# Nanobody variants against a Bacteroidota cytidylyltransferase

A leucine on a helix, beside a loop and a strand, marked this site on 2-C-methyl-D-erythritol 4-phosphate cytidylyltransferase from Bacteroidota. All structures and binding effects here were computed, not measured.

Target: MSSRSKIAIIVAGGSGQRMGSTVPKQFLELAGKPVLYHTIAAFLAAYEDMHIILVLPEAHKASVATVLTAFDRPPSITLVDGGETRFHSVLNGLKLIKQDAVIFVHDGVRPLVSPALIRTCYEQALAKGSAIPAIALKDSIREVDDEGNMAADRTRFRIIQTPQTFLSEILLPAFDQPYDPLFTDEATVVERFGEEVNLVEGEEQNIKITKPQDLVIAAAFLHQGL

Starting nanobody: EVQLLESGGGEVQPGGSLRLSCAASGFTDDDGDMSWYRQAPGKQREWVSHINYDGNAFYAESVKGRFTISRDNAKNTLYLQMSSLRAEDTAVYYCARMRLDGNTAYLVWGQGTLVTVKP

In silico complex, binder last:
């Protein structure tokens, strides 16, 4: 059986404004190495033949050197310009893909994704066409509108994570659609195109770094080996 | 064609000093970051130090206070001043620089220069 190419599109476009720093958050230090180093290392640890497409603003491309120098065996990385939105950034990465592939789309600031989860996403995408990590809500939730609020059944909801993983023949045609502001992630694009979206169990530690305290939390998870 | 050529290695007594140089040629962009790595016998290659074009320097904990990285942008040359050398500093030292070739970013390596600190 021939295997498909494995391609990770890592989206790393944030300015770091919510972090209170002039250094973009994907380059902030976590356990002595850039956040983005940990993210890329997880994909390479899952599969040594993983191809990395890193999508980021042109102004930040020179900073990739700090990521490469953090590896004892530095990889080669394909760099692609970011776009106006997540959709446009992902599309820019997808334009480079000409072969049958399993495509992982991942937030550059989710440095604690496990190699095991990446492998699970690959296998489910092969079997079912897609794999979208999702975790249960832990707290009670309320549905709110202009008139008031009411209890909601949290068992009917999930928190969506990345890597959102798809067969290329599903993901590529879906991204030929015109941009719509309702597209918040790759799953919404694929679902709009008419394809089924398949969930997989995500991981509590697979957090997105958006605020300064998230770095403290991420460092704690790394210390515990989670 | 790009090249990195290290020099300045040799034998030295404990507590001694050496200055390593790395001449870069063939790079079309002159603002790339440069790094030193080392590999001791039987060990994995490890990062030692890094300097950006503006001269901001970073060091592995094991060499802080003993090693100084610097660069001469006009000569496209990287330096590593090593002092207070110890037996555990014995290694082949490699210069590295990021190259962006089309869309592909990767590190280019020199051939290395041997530093031996006698017991």

Numbering ran sequentially along each chain, with no antibody scheme. The binder's CDR3 lay against the helix around target Leu68 and paired its backbone with target Ile77 and Leu79. Each candidate was made by mutating the best design so far.

## 1. Position 105

Valine in place of Ala105 left the nanobody a far weaker predicted binder. This CDR3 alanine had made a backbone hydrogen bond with target Ile77 and touched Leu79. Valine gave no reliable pose, perhaps because its branched side chain crowded the strand.

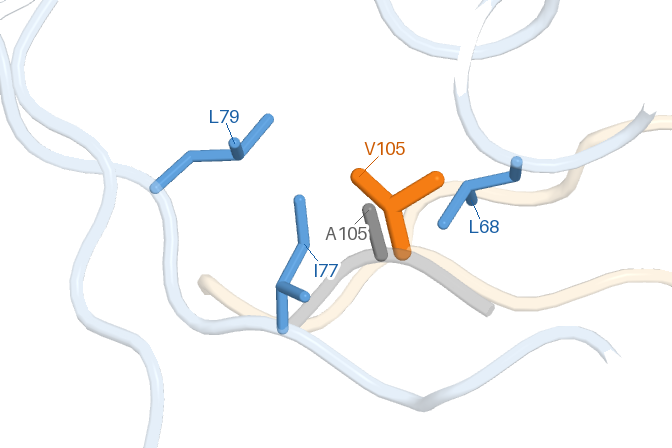
Valine (orange) in place of Ala105 (gray), with target Leu68, Ile77 and Leu79 in blue. In every panel, a dashed line is a polar contact in that particular model; the description keeps to bonds found in a majority of the models.

## 2. Position 105

With tryptophan in place of Ala105, the candidate was a much weaker predicted hit than the start. No convincing complex emerged, and the indole probably needed more room than alanine had beside target Leu79.

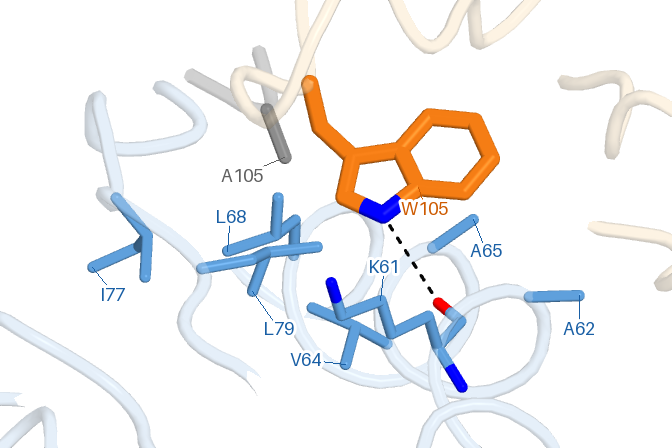
Tryptophan in place of Ala105, near target Val64, Leu68, Ile77 and Leu79.

## 3. Position 107

Phenylalanine in place of Leu107 badly underperformed the start in the predictions. This CDR3 leucine had nestled among target Leu68, Thr69 and Pro74, where helix met loop. The mutant's placement was uncertain, suggesting that hydrophobicity without leucine's shape was insufficient.

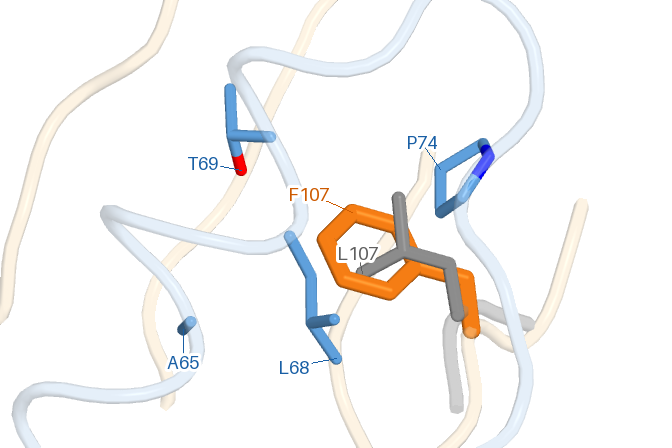
Phenylalanine in place of Leu107, near target Leu68, Thr69 and Pro74.

## 4. Position 98

Relative to the start, alanine in place of Met98 sharply lowered predicted affinity. Methionine had reached from CDR3 across target Val64, Ala65 and Leu68. A methyl group presumably could not cover that nonpolar patch, and no dependable pose remained.

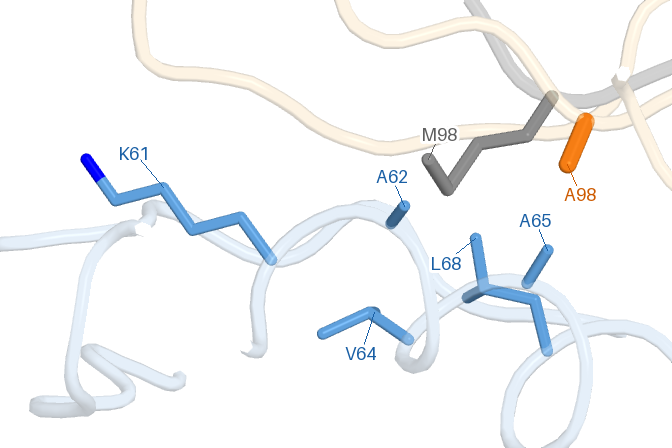
Alanine in place of Met98, near target Val64, Ala65 and Leu68.

## 5. Position 107

Tyrosine in place of Leu107 made the modelled binder far weaker. Leucine's fit against target Leu68, Thr69 and Pro74 gave way to an unresolved complex. As with phenylalanine, the ring may have been too bulky.

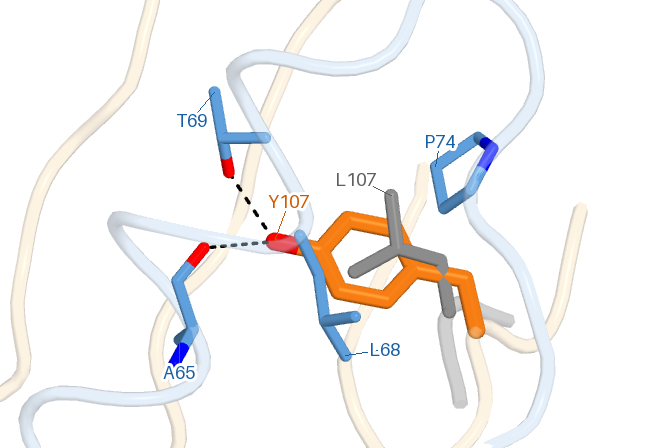
Tyrosine in place of Leu107, beside target Leu68, Thr69 and Pro74.

## 6. Position 58

Lysine in place of Phe58 gave a stronger predicted hit than the start. Phenylalanine, in CDR2, had made no lasting target contact, whereas lysine formed a salt bridge with Glu29 on a target loop. That charge pair plausibly explained the gain, and Lys58 was carried forward.

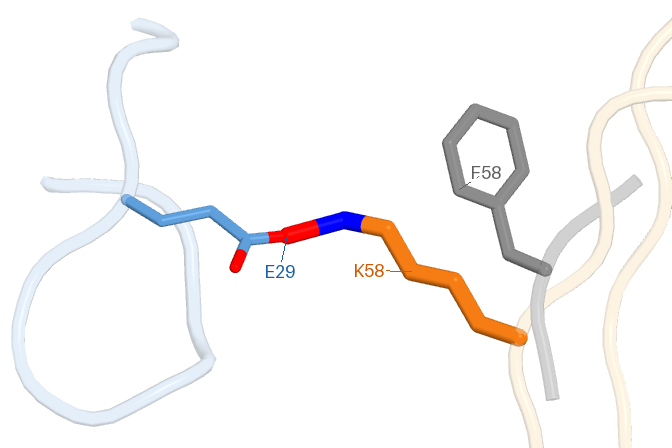
Lysine in place of Phe58, with target Glu29.

## 7. Position 107

Lysine in place of Leu107 was predicted to fall far short of the best design so far. No trustworthy pose emerged. Taking leucine's spot between target Leu68 and Pro74 would probably have buried an unpaired charge.

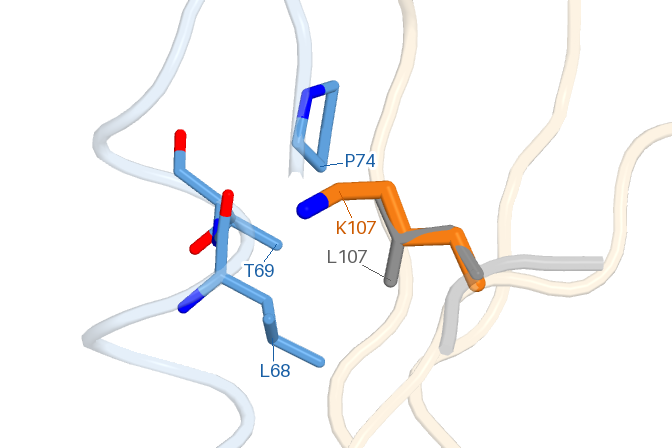
Lysine in place of Leu107, laid onto the earlier design's pose by target Leu68, Thr69 and Pro74.

## 8. Position 98

Against the Lys58 design, arginine in place of Met98 greatly reduced computed affinity and left the binding mode uncertain. Arginine had the length, but its charged tip seemed a poor match for methionine's nonpolar partners, target Val64, Ala65 and Leu68.

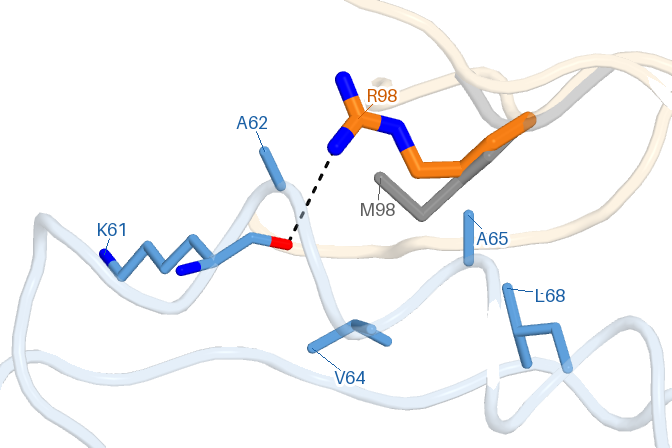
Arginine in place of Met98, near target Lys61, Val64, Ala65 and Leu68.

## 9. Position 107

Asparagine in place of Leu107 left a much weaker predicted binder, with no settled pose. Asparagine is roughly leucine's size but polar, so the contact with target Leu68 and Pro74 apparently depended on hydrophobicity as well as fit.

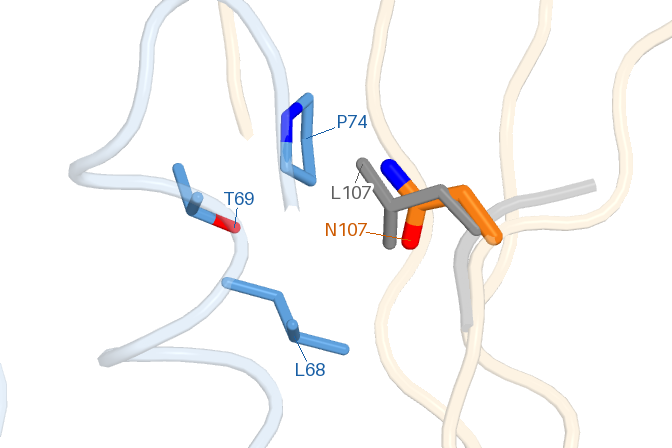
Asparagine in place of Leu107, with target Leu68, Thr69 and Pro74.

## 10. Position 98

With phenylalanine in place of Met98, the candidate was a stronger predicted hit than the best design so far. The ring kept methionine's contacts with target Val64, Ala65 and Leu68, while binder Leu100 gained one with target Lys61. A broader, stiffer side chain probably covered the helix better. Phe98 was kept alongside Lys58.

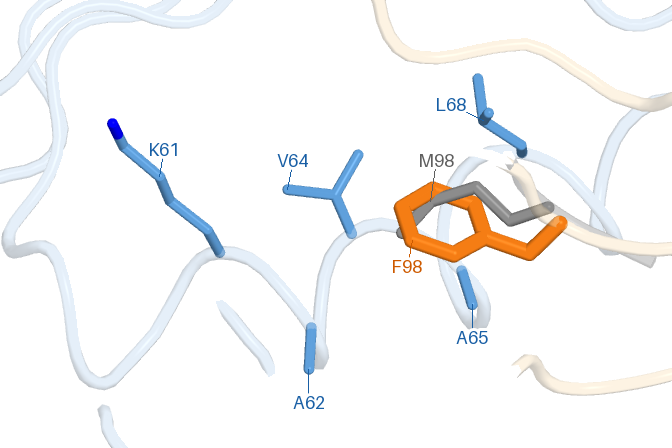
Phenylalanine in place of Met98, with target Lys61, Val64, Ala65 and Leu68.

## 11. Position 98

Leucine in place of Phe98 heavily underperformed the new best design in the predictions. Of the ring's partners it retained only target Ala65, suggesting too little reach. Binder Asp33 lost target Ala65, binder Tyr37 traded its hydrogen bond to target Thr69 for packing, and the Lys58 salt bridge disappeared. A new hydrogen bond from binder Asn103 to the backbone of target Leu79 did not compensate.

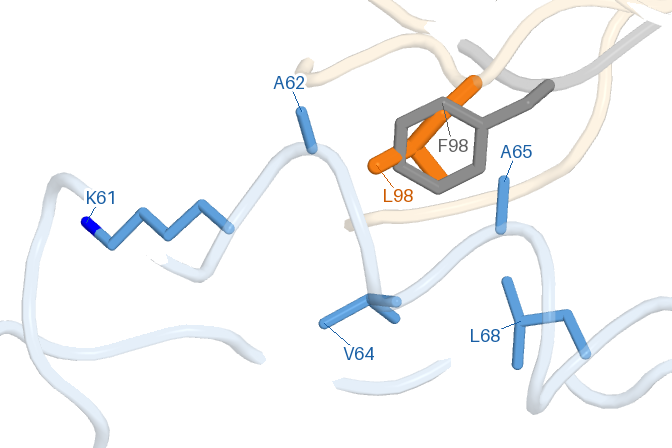
Leucine in place of Phe98, near target Val64, Ala65 and Leu68.

## 12. Positions 104 and 105

Tyrosine in place of Thr104 and methionine in place of Ala105 lowered expected affinity far below the Phe98 design's. Tyrosine rested on target Ser76 and Ile77, which threonine had only grazed. Methionine kept alanine's contacts and added target Val64 and Leu68.

Although further contacts appeared elsewhere, binder Phe98 lost target Val64, binder Leu100 lost target Lys61, and binder Tyr37 lost its hydrogen bond to target Thr69. Methionine may have competed with Phe98 for space, but neither mutation was tested alone.

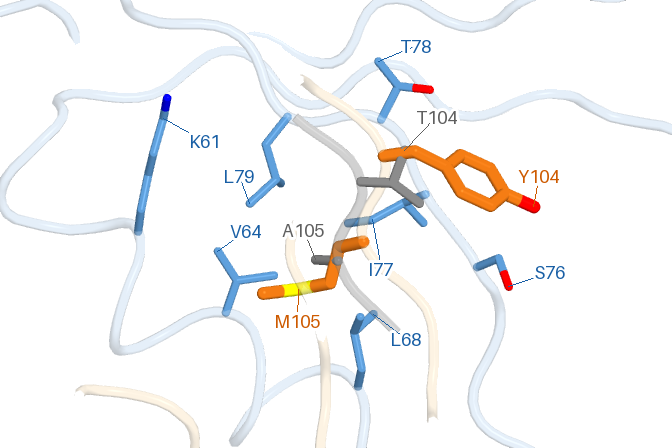
Tyrosine in place of Thr104 and methionine in place of Ala105, with target Val64, Leu68, Ser76 and Ile77.

## 13. Positions 50 and 98

Serine in place of His50 and tyrosine in place of Phe98 made a stronger predicted binder than the best design so far. In CDR2, serine only brushed target Thr69, where histidine had leaned against it. Tyrosine kept phenylalanine's contacts, added target Ala62 and hydrogen-bonded to the backbone of target Lys61. The hydroxyl offered a plausible explanation, though serine's share could not be separated. Both were carried forward.

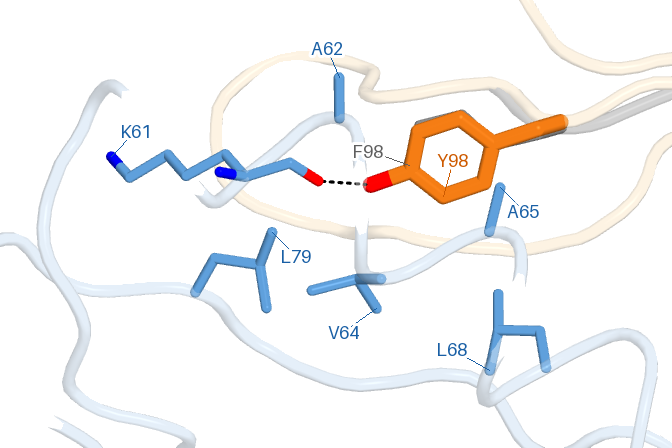
Tyrosine in place of Phe98, with target Lys61, Ala62, Val64, Ala65 and Leu68.

## 14. Position 107

Serine in place of Leu107 gave a far weaker predicted hit than the Tyr98 design. The complex could not be modelled reliably. Small, polar serine probably left leucine's space by target Leu68, Thr69 and Pro74 unfilled.

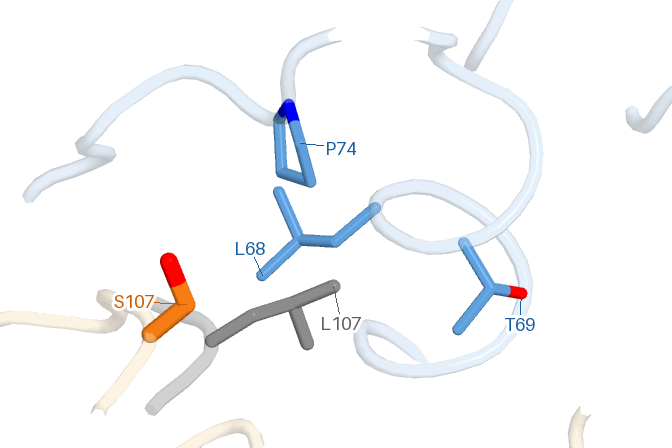
Serine in place of Leu107, near target Leu68, Thr69 and Pro74.

## 15. Positions 33 and 98

Tyrosine in place of Asp33 with leucine in place of Tyr98 was predicted to trail the best design so far by a wide margin. In CDR1, Tyr33 kept target Ala65 and added Thr66. Leu98 held only target Ala62 and Ala65, without the hydrogen bond, and framework residues Tyr37 and Trp47 lost contacts with the target loop at Phe71 and Asp72. Leucine's earlier result made it the likelier cause.

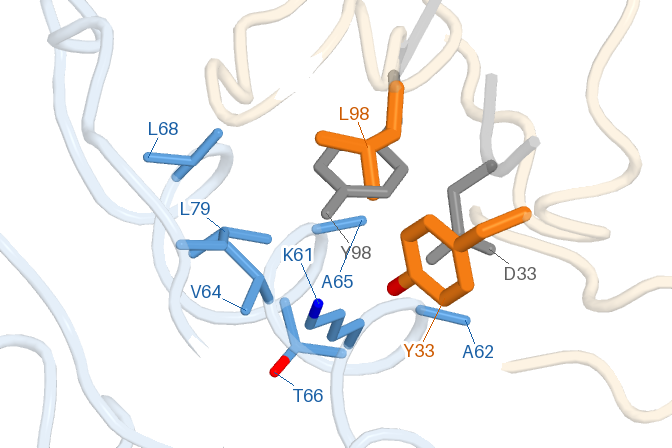
Tyrosine in place of Asp33 and leucine in place of Tyr98, with target Ala62, Ala65 and Thr66.

## 16. Positions 98 and 100

From the same baseline, methionine in place of Tyr98 and glutamate in place of Leu100 cut predicted affinity steeply. Methionine still covered target Val64, Ala65 and Leu68 but lost Ala62 and the hydrogen bond to Lys61. Glutamate, in CDR3, kept target Leu79 but lost Lys61 despite their opposite charges. Binder Asp33 gained a hydrogen bond to target Thr66. Either mutation could have driven the drop.

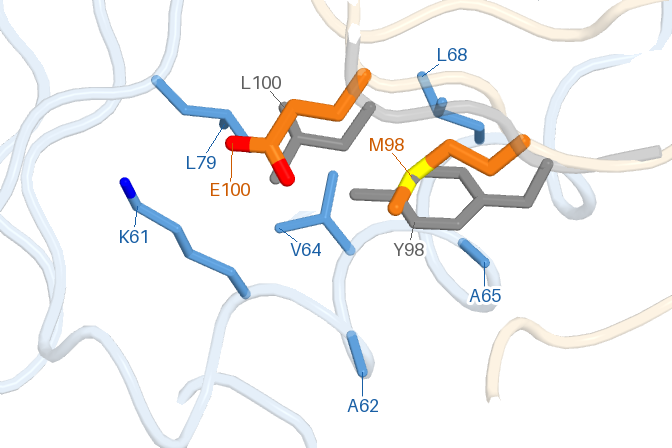
Methionine in place of Tyr98 and glutamate in place of Leu100, with target Lys61, Val64, Leu68 and Leu79.

## 17. Positions 98 and 106

Lysine in place of Tyr98 and isoleucine in place of Tyr106 left predicted binding far weaker, with no credible pose. Tyr98 had covered the target helix, and Tyr106, also in CDR3, had touched target Ser76. Charge at 98 echoed the arginine result, but the two effects were not separated.

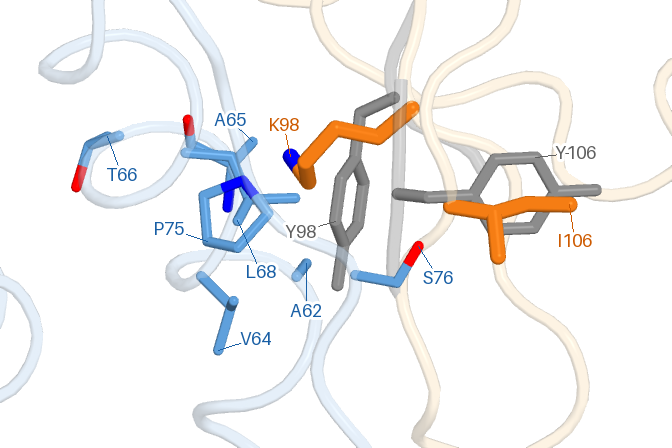
Lysine in place of Tyr98 and isoleucine in place of Tyr106, laid onto the earlier design's pose by target Val64, Leu68 and Ser76.

## What the predictions favored

The best design overall was candidate 13: EVQLLESGGGEVQPGGSLRLSCAASGFTDDDGDMSWYRQAPGKQREWVSSINYDGNAKYAESVKGRFTISRDNAKNTLYLQMSSLRAEDTAVYYCARYRLDGNTAYLVWGQGTLVTVKP

It carried Ser50, Lys58 and Tyr98, had a confidently modelled interface, and was predicted to bind far better than the start.

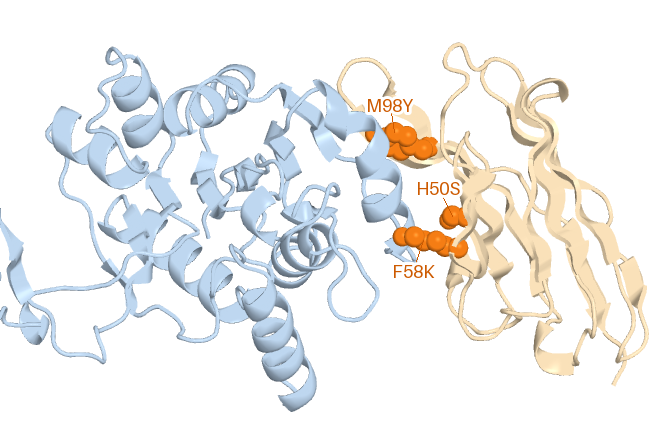
The final complex, with the target pale blue, the binder pale orange and side chains differing from the start as orange spheres.

The predictions favored an aromatic ring at binder position 98 over target Val64, Ala65 and Leu68, with tyrosine, accompanied by Ser50, doing best. They also favored leucine at 107 between the target's helix and loop, alanine at 105 against its strand, and lysine at 58 opposite its Glu29. Backbone pairing through binder Asn103 and Ala105 supported this core, while framework residues Tyr37, Trp47 and Trp109 held the target loop.

The choices to avoid were larger side chains at 105; aromatic, polar or charged ones at 107; and alanine, leucine or a positive charge at 98.